# Varying a minibinder against GldH

Target, the gliding motility-associated lipoprotein GldH from Phocaeicola: MAANTHIGSLSKQYHLSLLRPVPLDGWDKSDTLVYTLPNSIPTGNYEAEIGIRYQESYPYRDIWLEVSHNTKDTLTYVTDTLQLFLVDEAGNKTGNGLCGLYQCDLPYKASIPIRTEGSARTFRIVHIMTDNPLTGISDIGIRLRKPENQ

Starting binder, 83 residues: MAKKLTKEERLARRDRRRAEALQKEKAKLEKKFPGKFNADIEPGGIYAVEALEGISDEDFDEIYRALSDALGKVDAEEYEAMK

The site centered on the target strand running from Y14 to P21, which paired with the binder's strand 2 through backbone hydrogen bonds. The binder's helix 2 lay across target strands bearing R53, L101 and R143, while helix 1 reached the target loop at L24 and D25. All structures and binding effects described here were computed, not measured.

Design 1. D57Q replaced a helix 2 aspartate that hydrogen-bonded to target H15 and formed a salt bridge with target R145. Scoring suggested poorer binding than the start. The glutamine only grazed target Q13 and R145, and the binder shifted, so the aspartate probably helped position it.

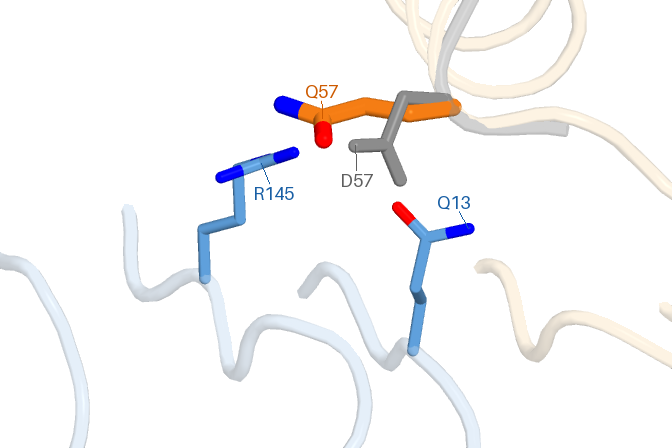
D57Q near target Q13 and R145, with the old binder laid onto the new pose (old side chain gray, new orange, target residues blue). Throughout, dashed lines are the polar contacts of just the one model drawn; a bond that most other predictions lack is treated as absent in the text.

Design 2. K7Q changed a helix 1 lysine resting on target D25, and F60L a helix 2 ring against target H15 and L16. The predicted outcome was a large loss of binding. Q7 scarcely reached its partner, L60 met target Q13 and H15, and the binder shifted, losing a backbone bond to target L19. Either shortened side chain could have been responsible.

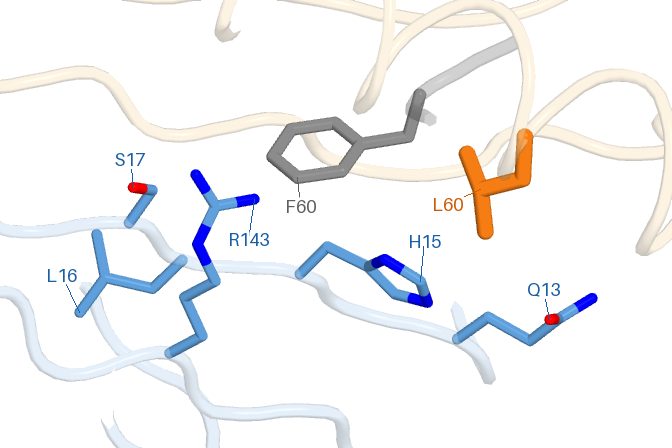
F60L among target Q13, H15, L16, S17 and R143.

Design 3. R18A removed a helix 1 salt bridge to target D139, while D75E lengthened a helix 2 acid that paired with target R53 and touched L101. Under these mutations, predicted affinity fell sharply. A18 made no lasting contact, and E75 lost both partners while remaining near target D139. Repulsion between those acids, with the arginine gone, may have contributed.

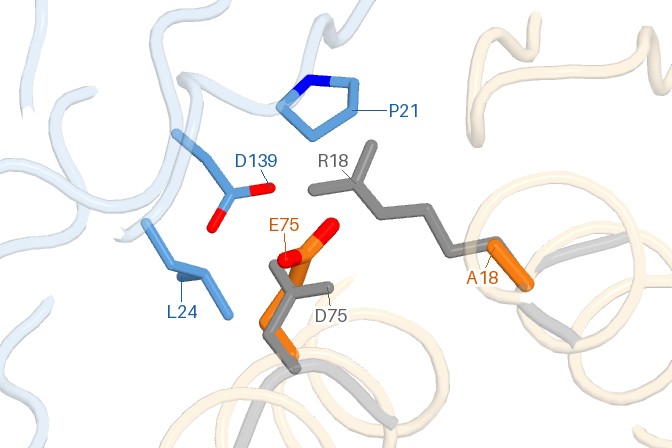
D75E and R18A with target P21, L24 and D139, the old binder laid onto the new pose.

Design 4. L11N changed a helix 1 leucine with no steady contact, and D75T replaced the aspartate near target R53, L101 and D139. Scoring suggested better binding, and both were carried forward. N11 nestled against target P23 and L24, hydrogen-bonding to the latter's backbone, while T75 still touched L101. The new bond, relief of charge repulsion, or both could explain the gain.

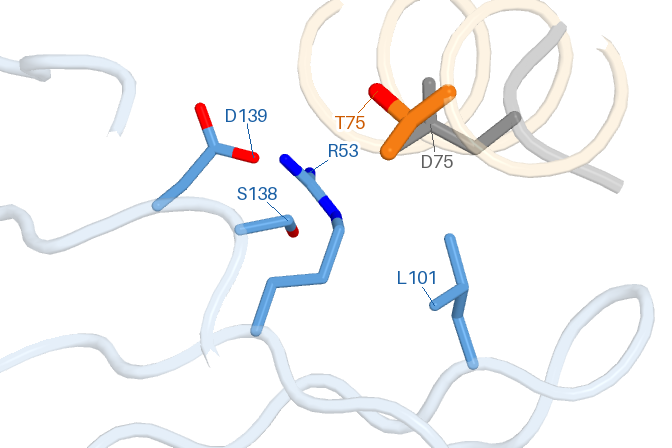
D75T beside target R53, L101, S138 and D139.

Design 5. G45I enlarged a strand 2 glycine that brushed target L19, and T75L the threonine on target L101. The computed outcome was a large loss against the best design so far. The binder could not be placed reliably, so crowding by either side chain is only a guess.

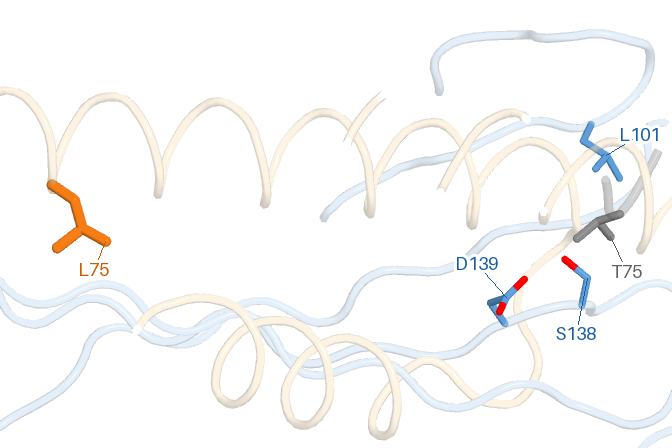
T75L near target L101, S138 and D139, with the variant laid onto the earlier design's pose.

Design 6. I46L reshaped a strand 2 side chain lying against target R20 and P21. Modelled affinity moved upward, making this the best design so far. L46 kept the R20 contact, binder G44 gained a backbone hydrogen bond to that arginine, and binder R14 reached target P21. Moving the side chain's branch point outward may have let its neighbors settle closer.

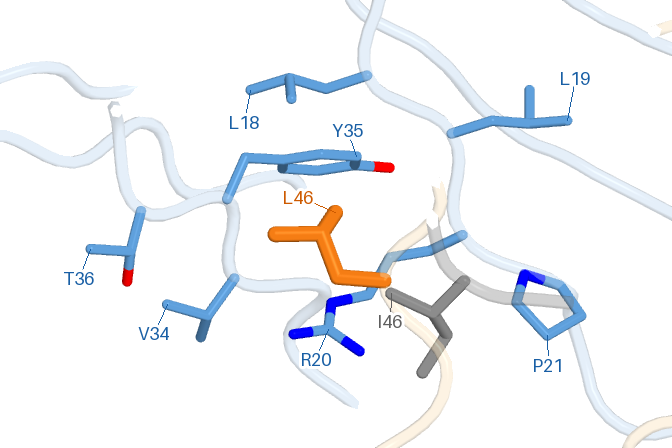
I46L with target L18 to P21 and V34 to T36.

Design 7. Y47L changed a strand 2 tyrosine paired with target L19, and Y64P a helix 2 tyrosine contacting target S17, Q103, D105 and R143. Scoring suggested essentially unchanged binding, and the pair was set aside. L47 preserved the packing and backbone bond, which evidently needed no ring. P64 touched only target S17, and the contacts do not explain why a helix-straining proline was tolerated.

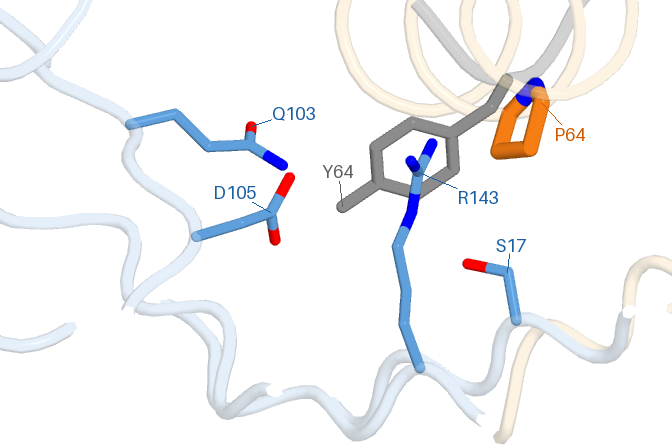
Y64P facing target S17, Q103, D105 and R143.

Design 8. In strand 2, E50L replaced a glutamate hydrogen-bonded to target Y14, and A51D an alanine paired with target H15. The predicted outcome was no real change, so neither was kept. L50 lay against target L16 and P38, while D51 retained the backbone pairing and added hydrogen bonds to H15. Gains and losses may have cancelled.

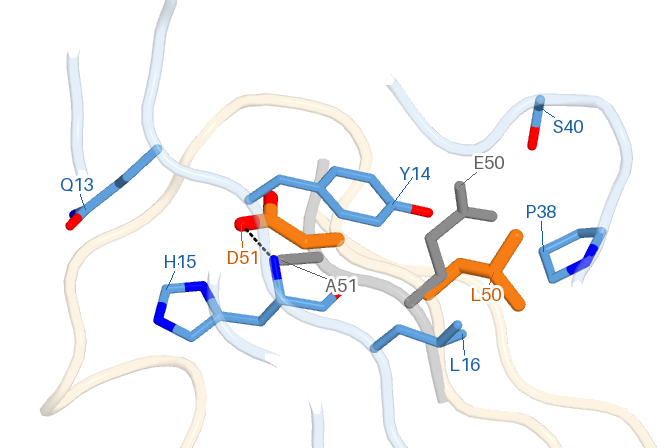
E50L and A51D with target Q13 to L16, P38 and S40.

Design 9. R14Y replaced a helix 1 arginine contacting target P21, V22 and L24, and Y64E the tyrosine hydrogen-bonded to target Q103 and D105. Predicted affinity hardly moved, and both were dropped. The new tyrosine touched only target L24, while E64 hydrogen-bonded to target S17 but sat near the like-charged D105. New packing elsewhere, including binder F60 on target S17, may have compensated.

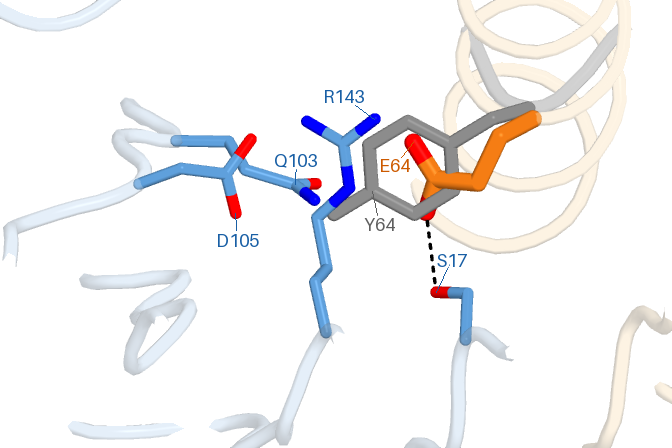
Y64E alongside target S17, Q103, D105 and R143.

Design 10. Y47L again changed the tyrosine on target L19, now alongside S68T, at a helix 2 serine hydrogen-bonded to target R53 and Q103. Scoring suggested better binding, and both joined the best design so far. L47 held the strand pairing, while T68 kept a bond to each partner and also touched target L19. Threonine's extra methyl and the leucine plausibly enclosed L19 more snugly, though neither mutation was tested alone.

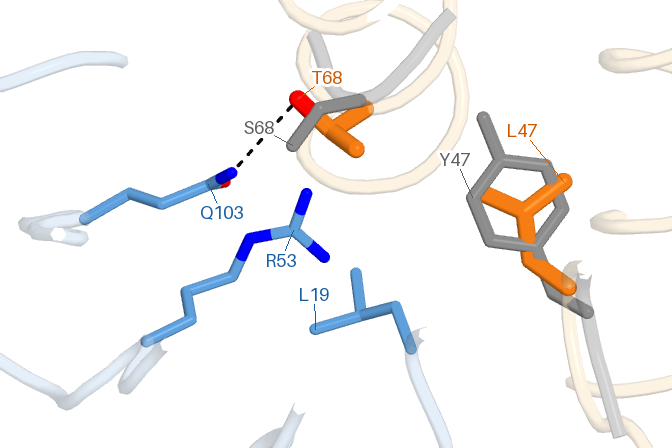
S68T and Y47L with target L19, R53 and Q103.

Design 11. N11D charged the residue bonded to the backbone of target L24, and A48V enlarged a strand 2 alanine that skimmed target S17 and L18. The modelled outcome was no real change, and neither was retained. D11 kept the bond but lay near the acidic target D25, perhaps offsetting the new contact between V48 and target L18.

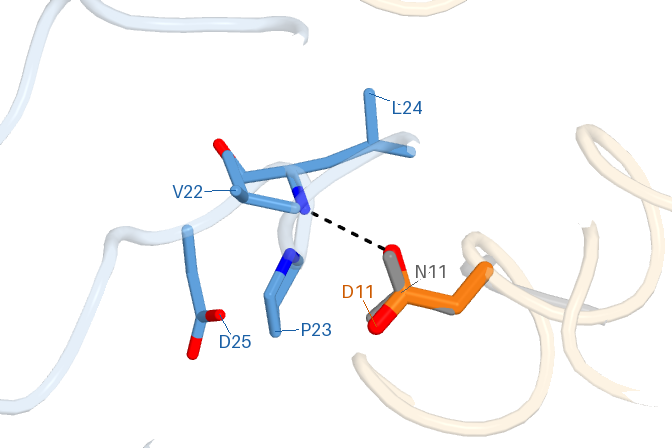
N11D beside target V22, P23, L24 and D25.

Design 12. A76W enlarged a helix 2 alanine touching target C99 and L101. Under this mutation, expected affinity stayed about level, so alanine remained. The tryptophan kept both contacts and added target G100, suggesting room for bulk but little reward for it.

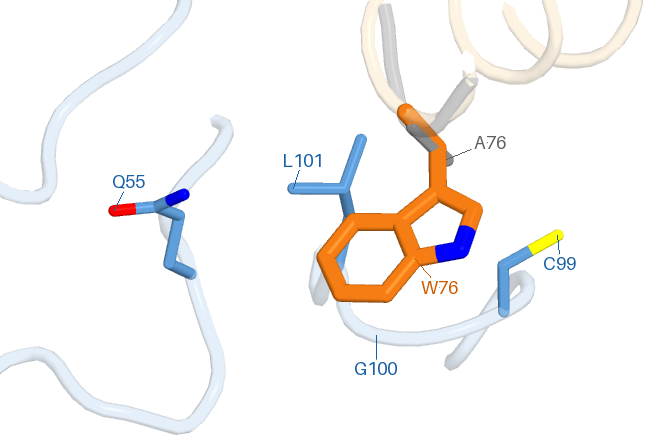
A76W near target Q55, C99, G100 and L101.

Design 13. E50L again replaced the glutamate bonded to target Y14, while Y79F took the hydroxyl from a helix 2 tyrosine against target L24, Q55, L101 and S138. Scoring suggested poorer binding, and the pair was discarded. L50 traded target Y14 for L16, and F79 lost target L101. The missing hydrogen bond may have mattered without design 8's A51D to compensate, but Y79F could share the cost.

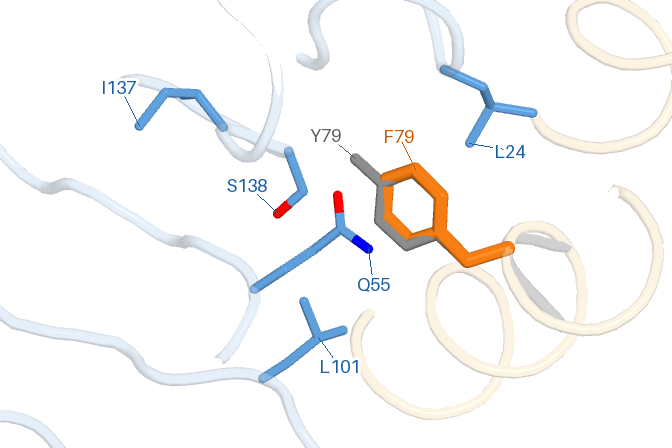
Y79F among target L24, Q55, L101, I137 and S138.

Design 14. N11E replaced the asparagine on target P23 and L24, and D69E lengthened a helix 2 aspartate touching target L98. The predicted outcome was much the same binding, and neither was adopted. E11 still bonded to the L24 backbone and E69 still met L98, which probably explains the tolerance.

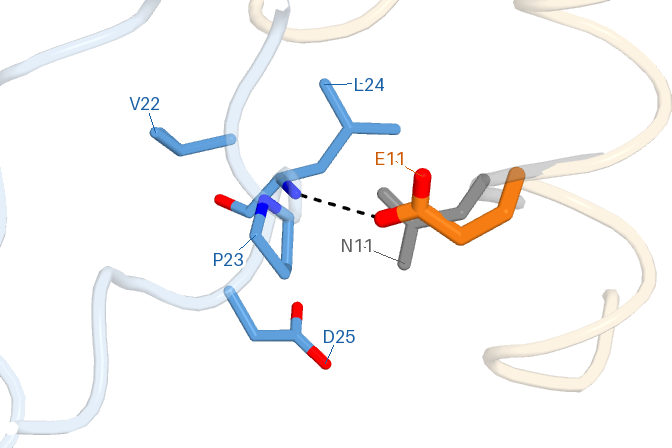
N11E next to target V22, P23, L24 and D25.

Design 15. A48T changed the alanine that skimmed target S17 and L18, and G72A a helix 2 glycine just within reach of target R53 and L101. Computed affinity held roughly steady, so neither was kept. T48 met target L18 and A72 met R53, but binder T68 and A76 lost contacts, possibly evening the balance.

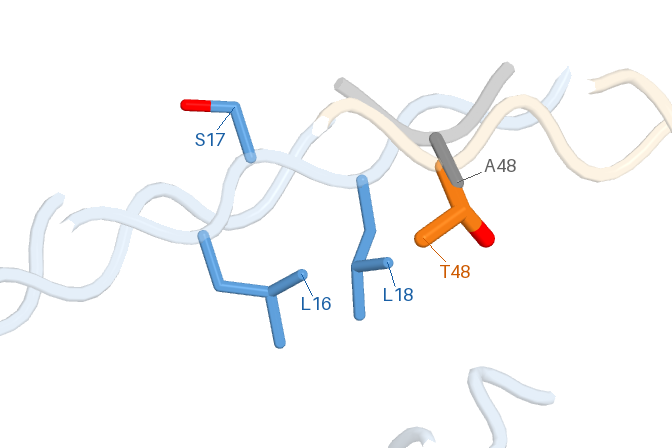
A48T beside target L16, S17 and L18.

Design 16. R65T shortened a helix 2 arginine that only brushed target N96. Scoring suggested about the same binding, and the arginine stayed. T65 had no lasting target contact, consistent with a position that contributed little.

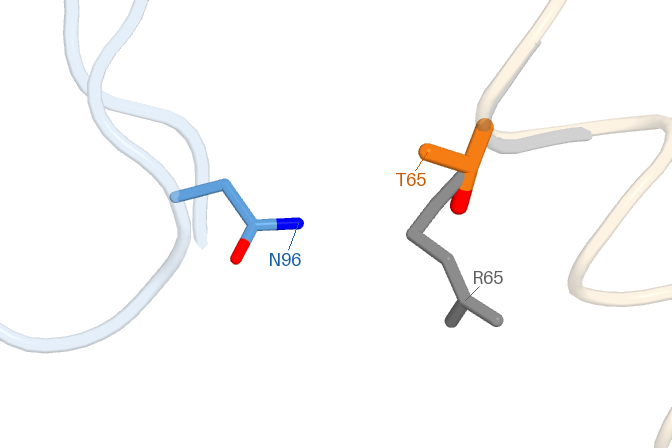
R65T with target N96.

Design 17. R18L replaced the arginine contacting target P21 and D139, and Y79M the tyrosine on target L24, Q55, L101 and S138. The predicted outcome was no real change, and neither was carried forward. The leucine merely grazed P21, while the methionine kept Q55 and S138. The salt bridge therefore seemed dispensable here, perhaps because binder position 75 was no longer acidic, as it had been in design 3.

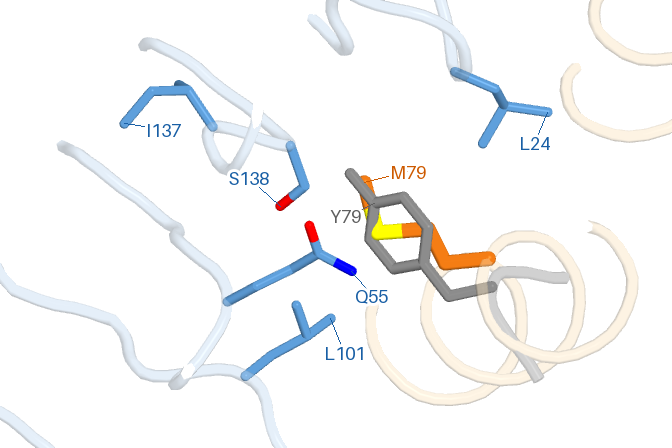
Y79M among target L24, Q55, L101, I137 and S138.

The best overall was design 10, which carried L11N, I46L, Y47L, S68T and D75T and was predicted to bind far better than the start.

Its sequence: MAKKLTKEERNARRDRRRAEALQKEKAKLEKKFPGKFNADIEPGGLLAVEALEGISDEDFDEIYRALTDALGKVTAEEYEAMK

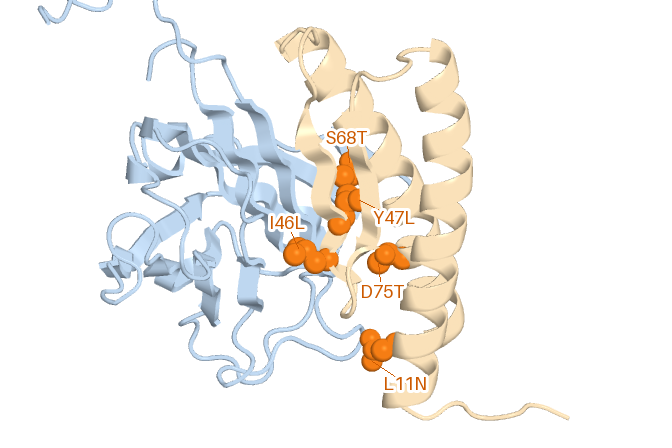
The final complex, with the target pale blue, the binder pale orange and side chains that differ from the start as orange spheres.

For this target, the predictions favored a binder strand whose backbone at positions 47, 49 and 51 paired with target L19, S17 and H15. Leucine was preferred to isoleucine at binder position 46, the only gain traced to a single mutation. Two pairs were also favored: binder L47 and T68 packed around target L19, and binder N11 and T75 supplied a hydrogen bond to the target L24 backbone and a small, neutral contact with target L101.

The predictions also supported keeping binder D57 and, less certainly, the aromatic F60 against target H15. Added bulk at binder positions 48 and 76 brought no evident benefit. The changes to avoid included glutamate or leucine at binder position 75, isoleucine in place of G45, and E50L combined with Y79F, although each of those warnings came from a design with two mutations.